# Sequence changes in a minibinder against a FeoA-like protein

The binder covered a patch of β-strands, flanked by loops and helices, on a ferrous iron transporter FeoA-like domain-containing protein from Pseudomonadota. Much of this surface was hydrophobic, with basic side chains alongside. The 91-residue minibinder met it with helix 1, helix 3 and the loop preceding helix 3.

Target sequence: MIKRLTDLAKNETGTIVDFDETDPRLSVRLREIGFAEGDSVTPLHFGLFGKNPMSVRVNGALIALRRKDAHAILLKSIPTEVTP

Starting binder: HLTPEEDRQFSELAAKLYFIAESILDVAEYFKHDKALKPTIIKILKGLIAVSEKIIEALKKATFKFARFYREQFEELLEETKELLAEVEAQ

Folding the sequences together gives this model.
Amino acid sequence: MIKRLTDLAKNETGTIVDFDETDPRLSVRLREIGFAEGDSVTPLHFGLFGKNPMSVRVNGALIALRRKDAHAILLKSIPTEVTP
Amino acid sequence: HLTPEEDRQFSELAAKLYFIAESILDVAEYFKHDKALKPTIIKILKGLIAVSEKIIEALKKATFKFARFYREQFEELLEETKELLAEVEAQ
Repeated sequence: MIKRLTDLAKNETGTIVDFDETDPRLSVRLREIGFAEGDSVTPLHFGLFGKNPMSVRVNGALIALRRKDAHAILLKSIPTEVTP
Repeated sequence: HLTPEEDRQFSELAAKLYFIAESILDVAEYFKHDKALKPTIIKILKGLIAVSEKIIEALKKATFKFARFYREQFEELLEETKELLAEVEAQ
């Protein structure tokens, strides 16, 4: 199931599968700092209002992003359970 | 030339500073219409502009891995902060 990074819960890990190309300069920037297809990303902290900003761990690095920028990252989350 | 540990430490500092700065902007945005808080919001936004300008100048000189990324992020934050200040002052 494909989700946006902003849809992951705290400490939930997903694997990057694509980038939303609405702003192509953003996807280039995100790839340059280490957001690449196949990499695991885990959100760690969220801001107080509207979950902005957020911090994530990717490839051992702590990266802080605006929620709008994180929204461009598409993931496949790792299923934990099949039952509701 | 920075060691990997020094690079990581500066990158984490930049991440924390950016997280704090963006959080401050969100607080100001949330309260932007509160008449009792207007003078305080204006002071906060002016302070955020001044600090952000100093951080951007430091990041232009920095060599750690994420320096360019956070410089660009702070530049966008600075623009948004100036826009919000103008909006609040016009009320």

Structures and outcomes were computed rather than measured, with each change judged by how a structure prediction model scored the interface. Every step was compared with its parent, the best design up to that point.

## Step 1: D26F

Binder Asp26, in helix 1, hydrogen-bonded to target Asn52. With phenylalanine in its place, predicted binding was about the same, and the parent was kept. The ring lay against target Lys51 and Asn52, perhaps offsetting the lost bond.

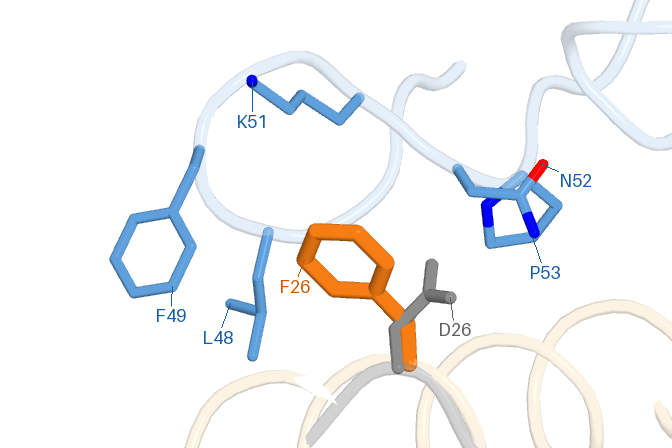
D26F, with the old side chain in gray, the new one in orange, and target residues including Phe49, Lys51 and Asn52 in blue. Throughout, dashed lines are the polar contacts of just the one model drawn; the text follows the consensus of the predictions, so the two can differ.

## Step 2: A15V

Valine replaced Ala15 of helix 1, which touched target Leu62. The variant was predicted to bind worse and was dropped. Val15 also reached target Ile63 and Ala64, but binder Glu22 lost its hydrogen bond to target Asn52. The extra bulk may have shifted the helix against the strand.

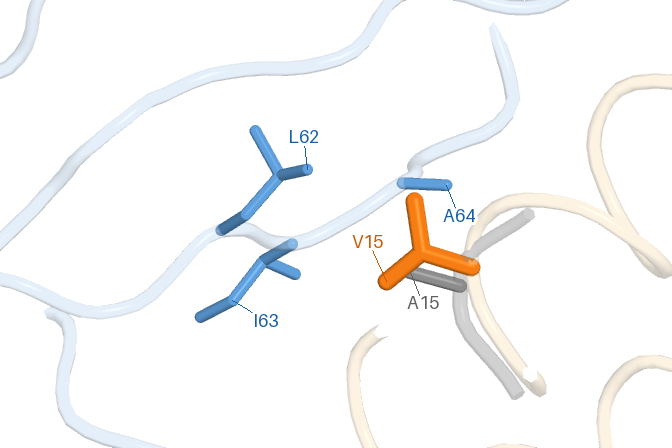
A15V beside target Leu62, Ile63 and Ala64.

## Step 3: Q73N

In helix 3, Gln73 only grazed target Arg29, Arg66 and Asp69. Shortening it to asparagine was predicted to improve binding, and the change was carried forward. Asn73 and the backbone of binder Phe69 both hydrogen-bonded to Arg29. These gains apparently outweighed the losses, which included binder Glu76's salt bridge to that arginine.

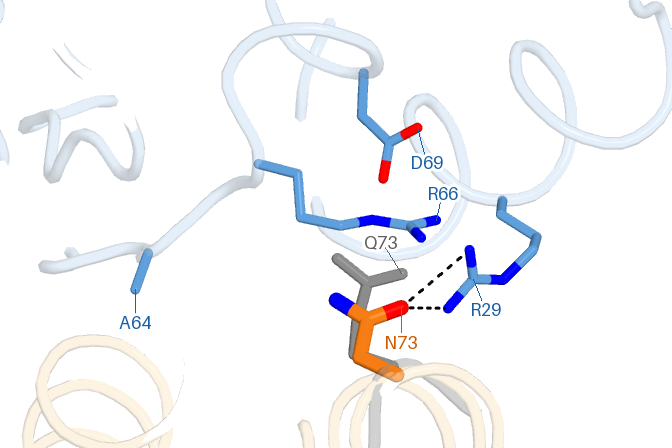
Q73N near target Arg29, Arg66 and Asp69.

## Step 4: E22V

Glu22 of helix 1, which rested on target Pro53 and Arg66, became valine. Predicted binding was stronger, making this the new parent. Val22 kept both contacts, although binder Glu76 lost its salt bridge to Arg66. A compact nonpolar group probably suited the proline ring and the arginine's aliphatic stem.

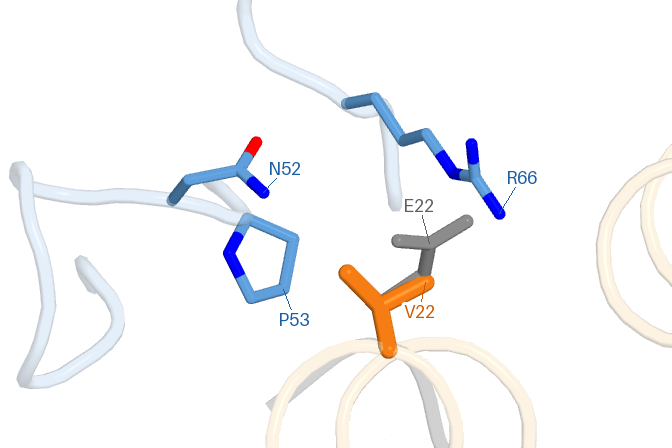
E22V with target Asn52, Pro53 and Arg66.

## Step 5: Y30F

Tyr30 of helix 1 leaned on target Phe49. Removing its hydroxyl left predicted binding essentially unchanged, so tyrosine stayed. Phe30 made the same contact, suggesting that the hydroxyl contributed little.

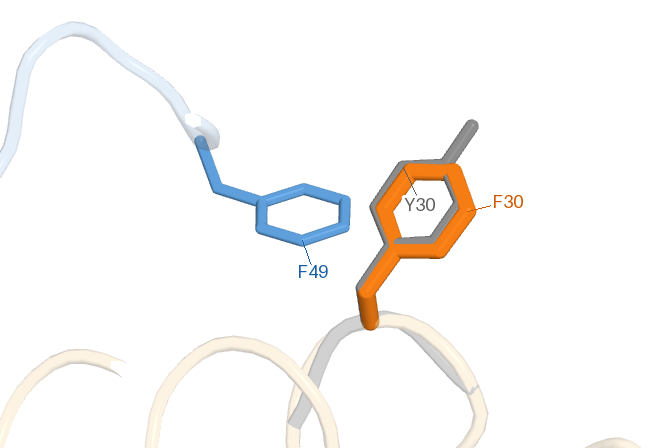
Y30F next to target Phe49.

## Step 6: Y18A

Alanine replaced Tyr18 of helix 1, which covered target Ala64 and Arg66 and hydrogen-bonded to the latter. The result was expected to be a far weaker binder and was discarded. Ala18 scarcely reached Ala64, and binder Phe69 lost contact with target Arg29 and Leu65. The tyrosine thus seemed to support helix 3's contacts as well as making its own.

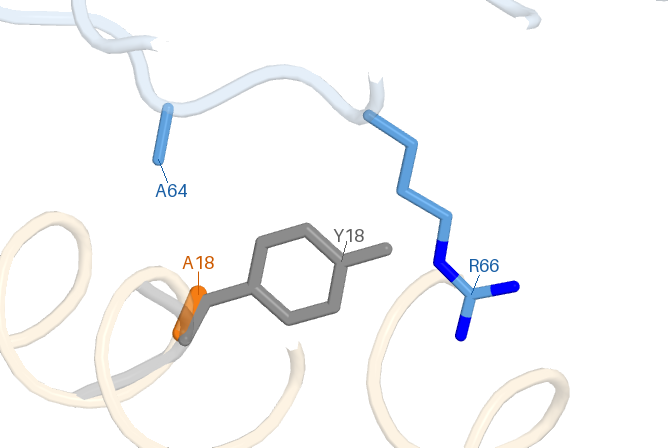
Y18A beside target Ala64 and Arg66.

## Step 7: F19H

Phe19 of helix 1 sat among target His45, Phe46, Gly47, Pro53, Met54 and Ser55. Histidine here was predicted to impair binding severely and was not kept. It hydrogen-bonded to Ser55 but no longer touched Gly47 or Met54. The smaller, polar ring probably filled the site poorly and cost more to desolvate.

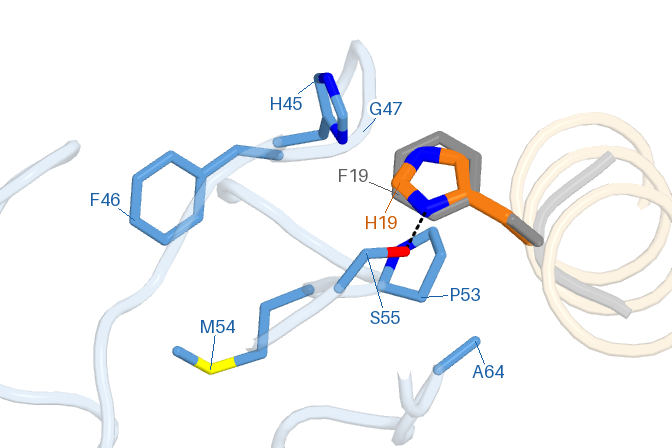
F19H among target residues including His45, Phe46, Pro53 and Ser55.

## Step 8: V22Q

Binder Val22, in contact with target Pro53 and Arg66, was changed to glutamine. Predicted binding was much weaker, and valine remained. Gln22 touched only Pro53, and binder Tyr18 lost its hydrogen bond to Arg66, although binder Glu76 regained its salt bridge there. The longer polar side chain may have disturbed the arginine's placement.

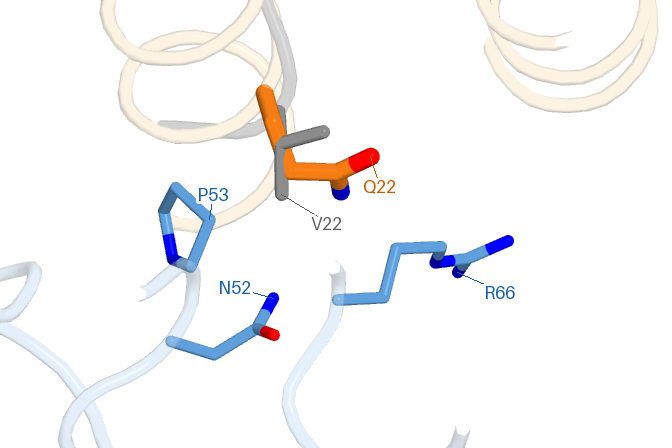
V22Q with target Asn52, Pro53 and Arg66.

## Step 9: D26L and Y70M

Binder Asp26 hydrogen-bonded to target Asn52, and Tyr70 of helix 3 to the backbone of target Ala64. With leucine and methionine in their respective places, the design was far inferior by the score and was set aside. Leu26 touched Asn52 without a hydrogen bond, while Met70 made no lasting target contact. The earlier tolerance of D26F pointed toward the loss of Tyr70 as the cause, but neither change was tested alone.

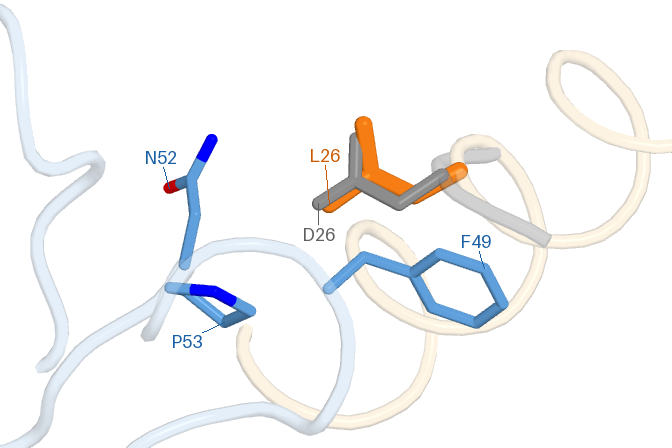
D26L near target Phe49, Asn52 and Pro53.

## Step 10: L25F and F69W

Leu25 of helix 1, which just brushed target Arg66, became phenylalanine. Tryptophan replaced Phe69 of helix 3, which touched target Arg29, Ile33 and Leu65 and bonded to Arg29 through its backbone. This variant was predicted to bind better and became the parent.

Trp69 traded Leu65 for target Leu30 and hydrogen-bonded to the backbone of target Ala64, while Phe25 had no consistent target contact. Binder Tyr18, Phe66 and Tyr70 also gained packing. An indole offers both a broad hydrophobic face and an NH donor, which could explain the gain, though the two changes were not separated.

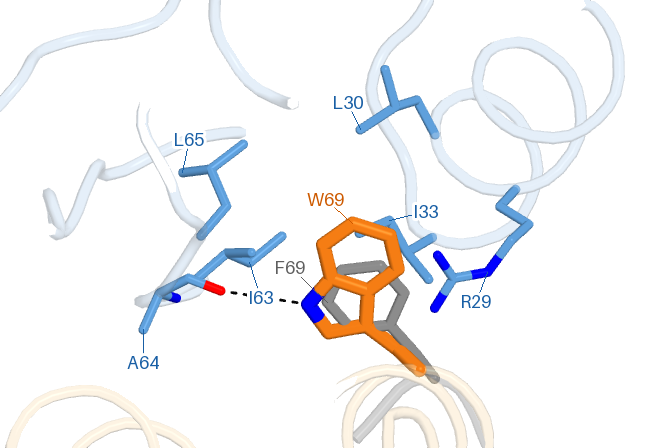
F69W among target residues including Arg29, Leu30, Ile33 and Ala64.

## Step 11: V22E

Binder Val22, still against target Pro53 and Arg66, was returned to glutamate. Predicted binding was weaker, so the reversal was rejected. Glu22 formed a salt bridge with Arg66 and a hydrogen bond to target Asn52, but binder Tyr18 no longer packed against Arg66. The polar contacts may not have repaid the cost of partly burying a charge.

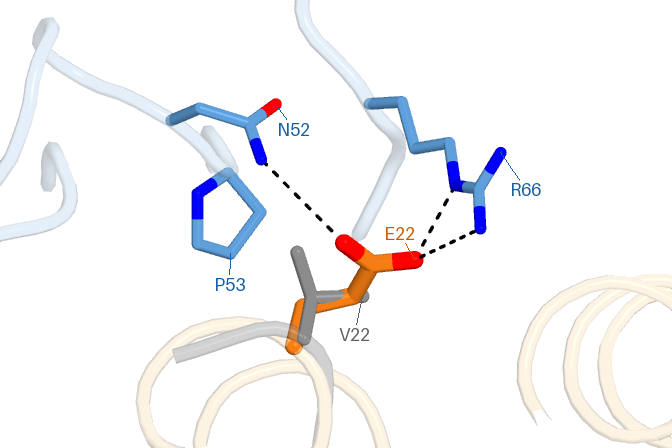
V22E with target Asn52, Pro53 and Arg66.

## Step 12: Y30I and N73Y

Isoleucine replaced binder Tyr30, which lay on target Phe49, and tyrosine replaced binder Asn73, which hydrogen-bonded to target Arg29. The design was predicted to bind far worse and was dropped. Ile30 still met Phe49, and Tyr73 reached target Leu65, Arg66 and Asp69, hydrogen-bonding to Asp69 and the Arg66 backbone. However, Arg29 lost its bonds to binder position 73 and the Trp69 backbone. That loss may have outweighed the new contacts, although Ile30 could also have contributed.

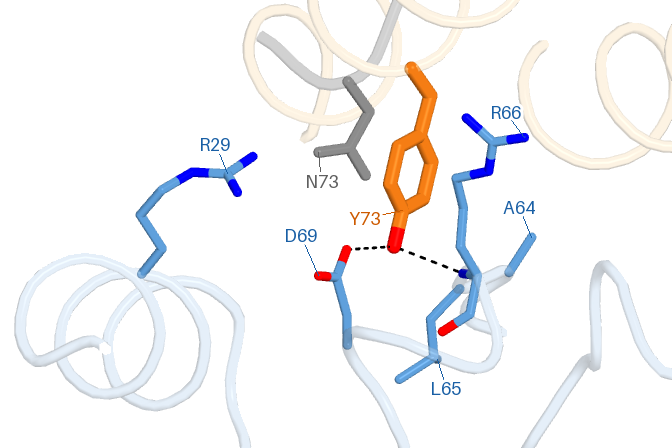
N73Y near target Arg29, Leu65, Arg66 and Asp69.

## Step 13: Y18F and W69F

Besides their packing, binder Tyr18 hydrogen-bonded to target Arg66, and binder Trp69 to the backbone of target Ala64. Changing both to phenylalanine was predicted to impair binding, and the parent stood. Phe18 touched Ala64 and Arg66, and Phe69 touched target Ile33 and Leu65, but both bonds disappeared, as did those from binder positions 69 and 73 to target Arg29. The rings' polar groups probably mattered, in shares that could not be assigned.

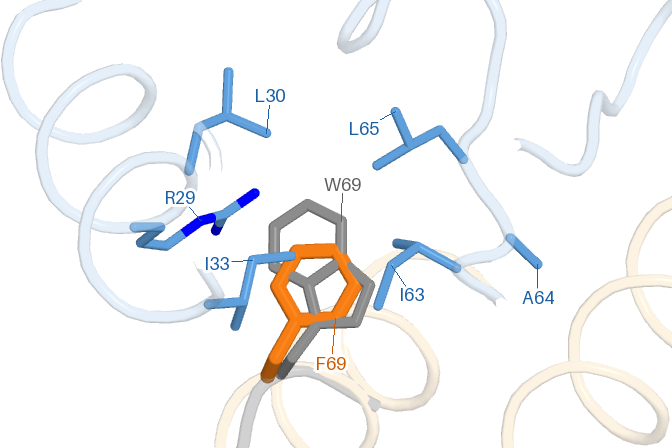
W69F with target Arg29, Ile33, Ala64 and Leu65.

## Step 14: F31K

Phe31 of helix 1, which had no persistent contact with the target, became lysine. The variant was about level by the score and was not adopted. Lys31 likewise stayed out of the interface.

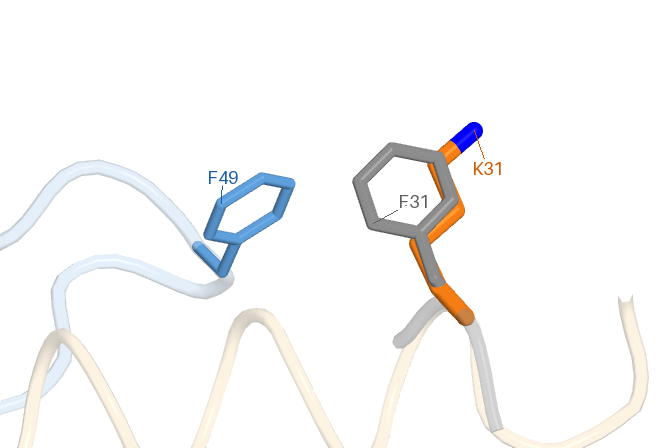
F31K shown with target Phe49.

## Step 15: F19P

Proline replaced binder Phe19, which spanned target His45 to Gly47 and Pro53 to Ser55. This was expected to be a much weaker binder, and phenylalanine was retained. Pro19 reached only target Pro53 and Ala64, and binder Glu12 and Tyr18 also lost packing. Proline probably both vacated the aromatic site and distorted helix 1.

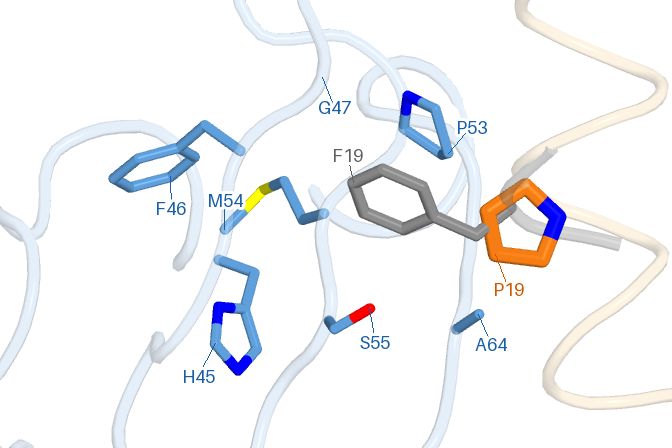
F19P among target residues including His45, Phe46, Pro53 and Ala64.

## Step 16: Y30I and F66I

Binder Tyr30 touched target Phe49, while Phe66, in the binder's loop, rested on target Ile33, Ala61 and Ile63. With isoleucine at both positions, predicted binding was weaker, and neither change was kept. Ile30 maintained its contact, but Ile66 reached only Ile33, and target Arg29 lost some interactions with helix 3. Poorer coverage of the hydrophobic patch was a plausible cause, though Y30I was never tested alone.

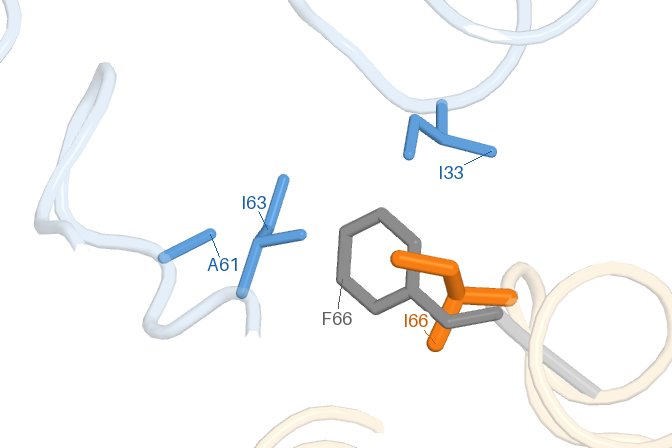
F66I beside target Ile33, Ala61 and Ile63.

## The design with E22V, L25F, F69W and Q73N

The best design came from step 10. It was predicted to bind far better than the start, and its interface was modelled with confidence.

Final binder: HLTPEEDRQFSELAAKLYFIAVSIFDVAEYFKHDKALKPTIIKILKGLIAVSEKIIEALKKATFKFARWYRENFEELLEETKELLAEVEAQ

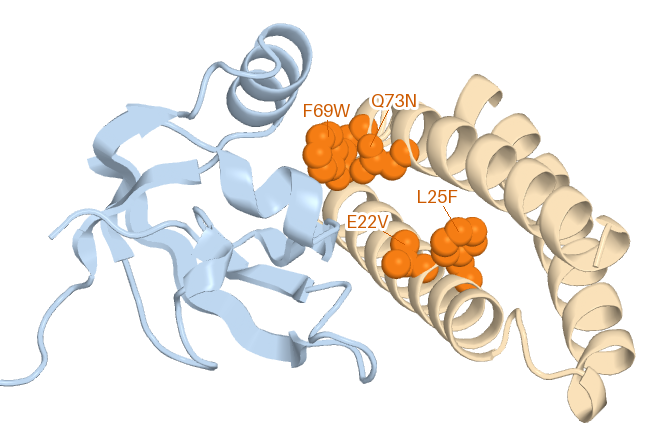
The final complex, with the target in pale blue, the binder in pale orange and side chains that differ from the start as orange spheres.

## What the target wanted from a binder

On binder helix 1, the predictions favored phenylalanine at 19, filling the site around target Phe46 and Pro53, and tyrosine at 18, covering target Ala64 and Arg66. Beside these rings they preferred small nonpolar residues, alanine at 15 and valine at 22.

In helix 3, they favored the short amide of Asn73, bonded to target Arg29. Paired changes gave less direct support for binder Phe66 over target Ile33 and Ile63, and for Trp69 and Tyr70 as aromatic hydrogen-bond partners of the target's Ala64 backbone. Binder positions 26, 30 and 31 tolerated the single changes tried.

The predictions argued against giving up the rings of Tyr18 or Phe19 for smaller side chains, enlarging position 15, or placing a long polar residue at 22, even one that formed a salt bridge.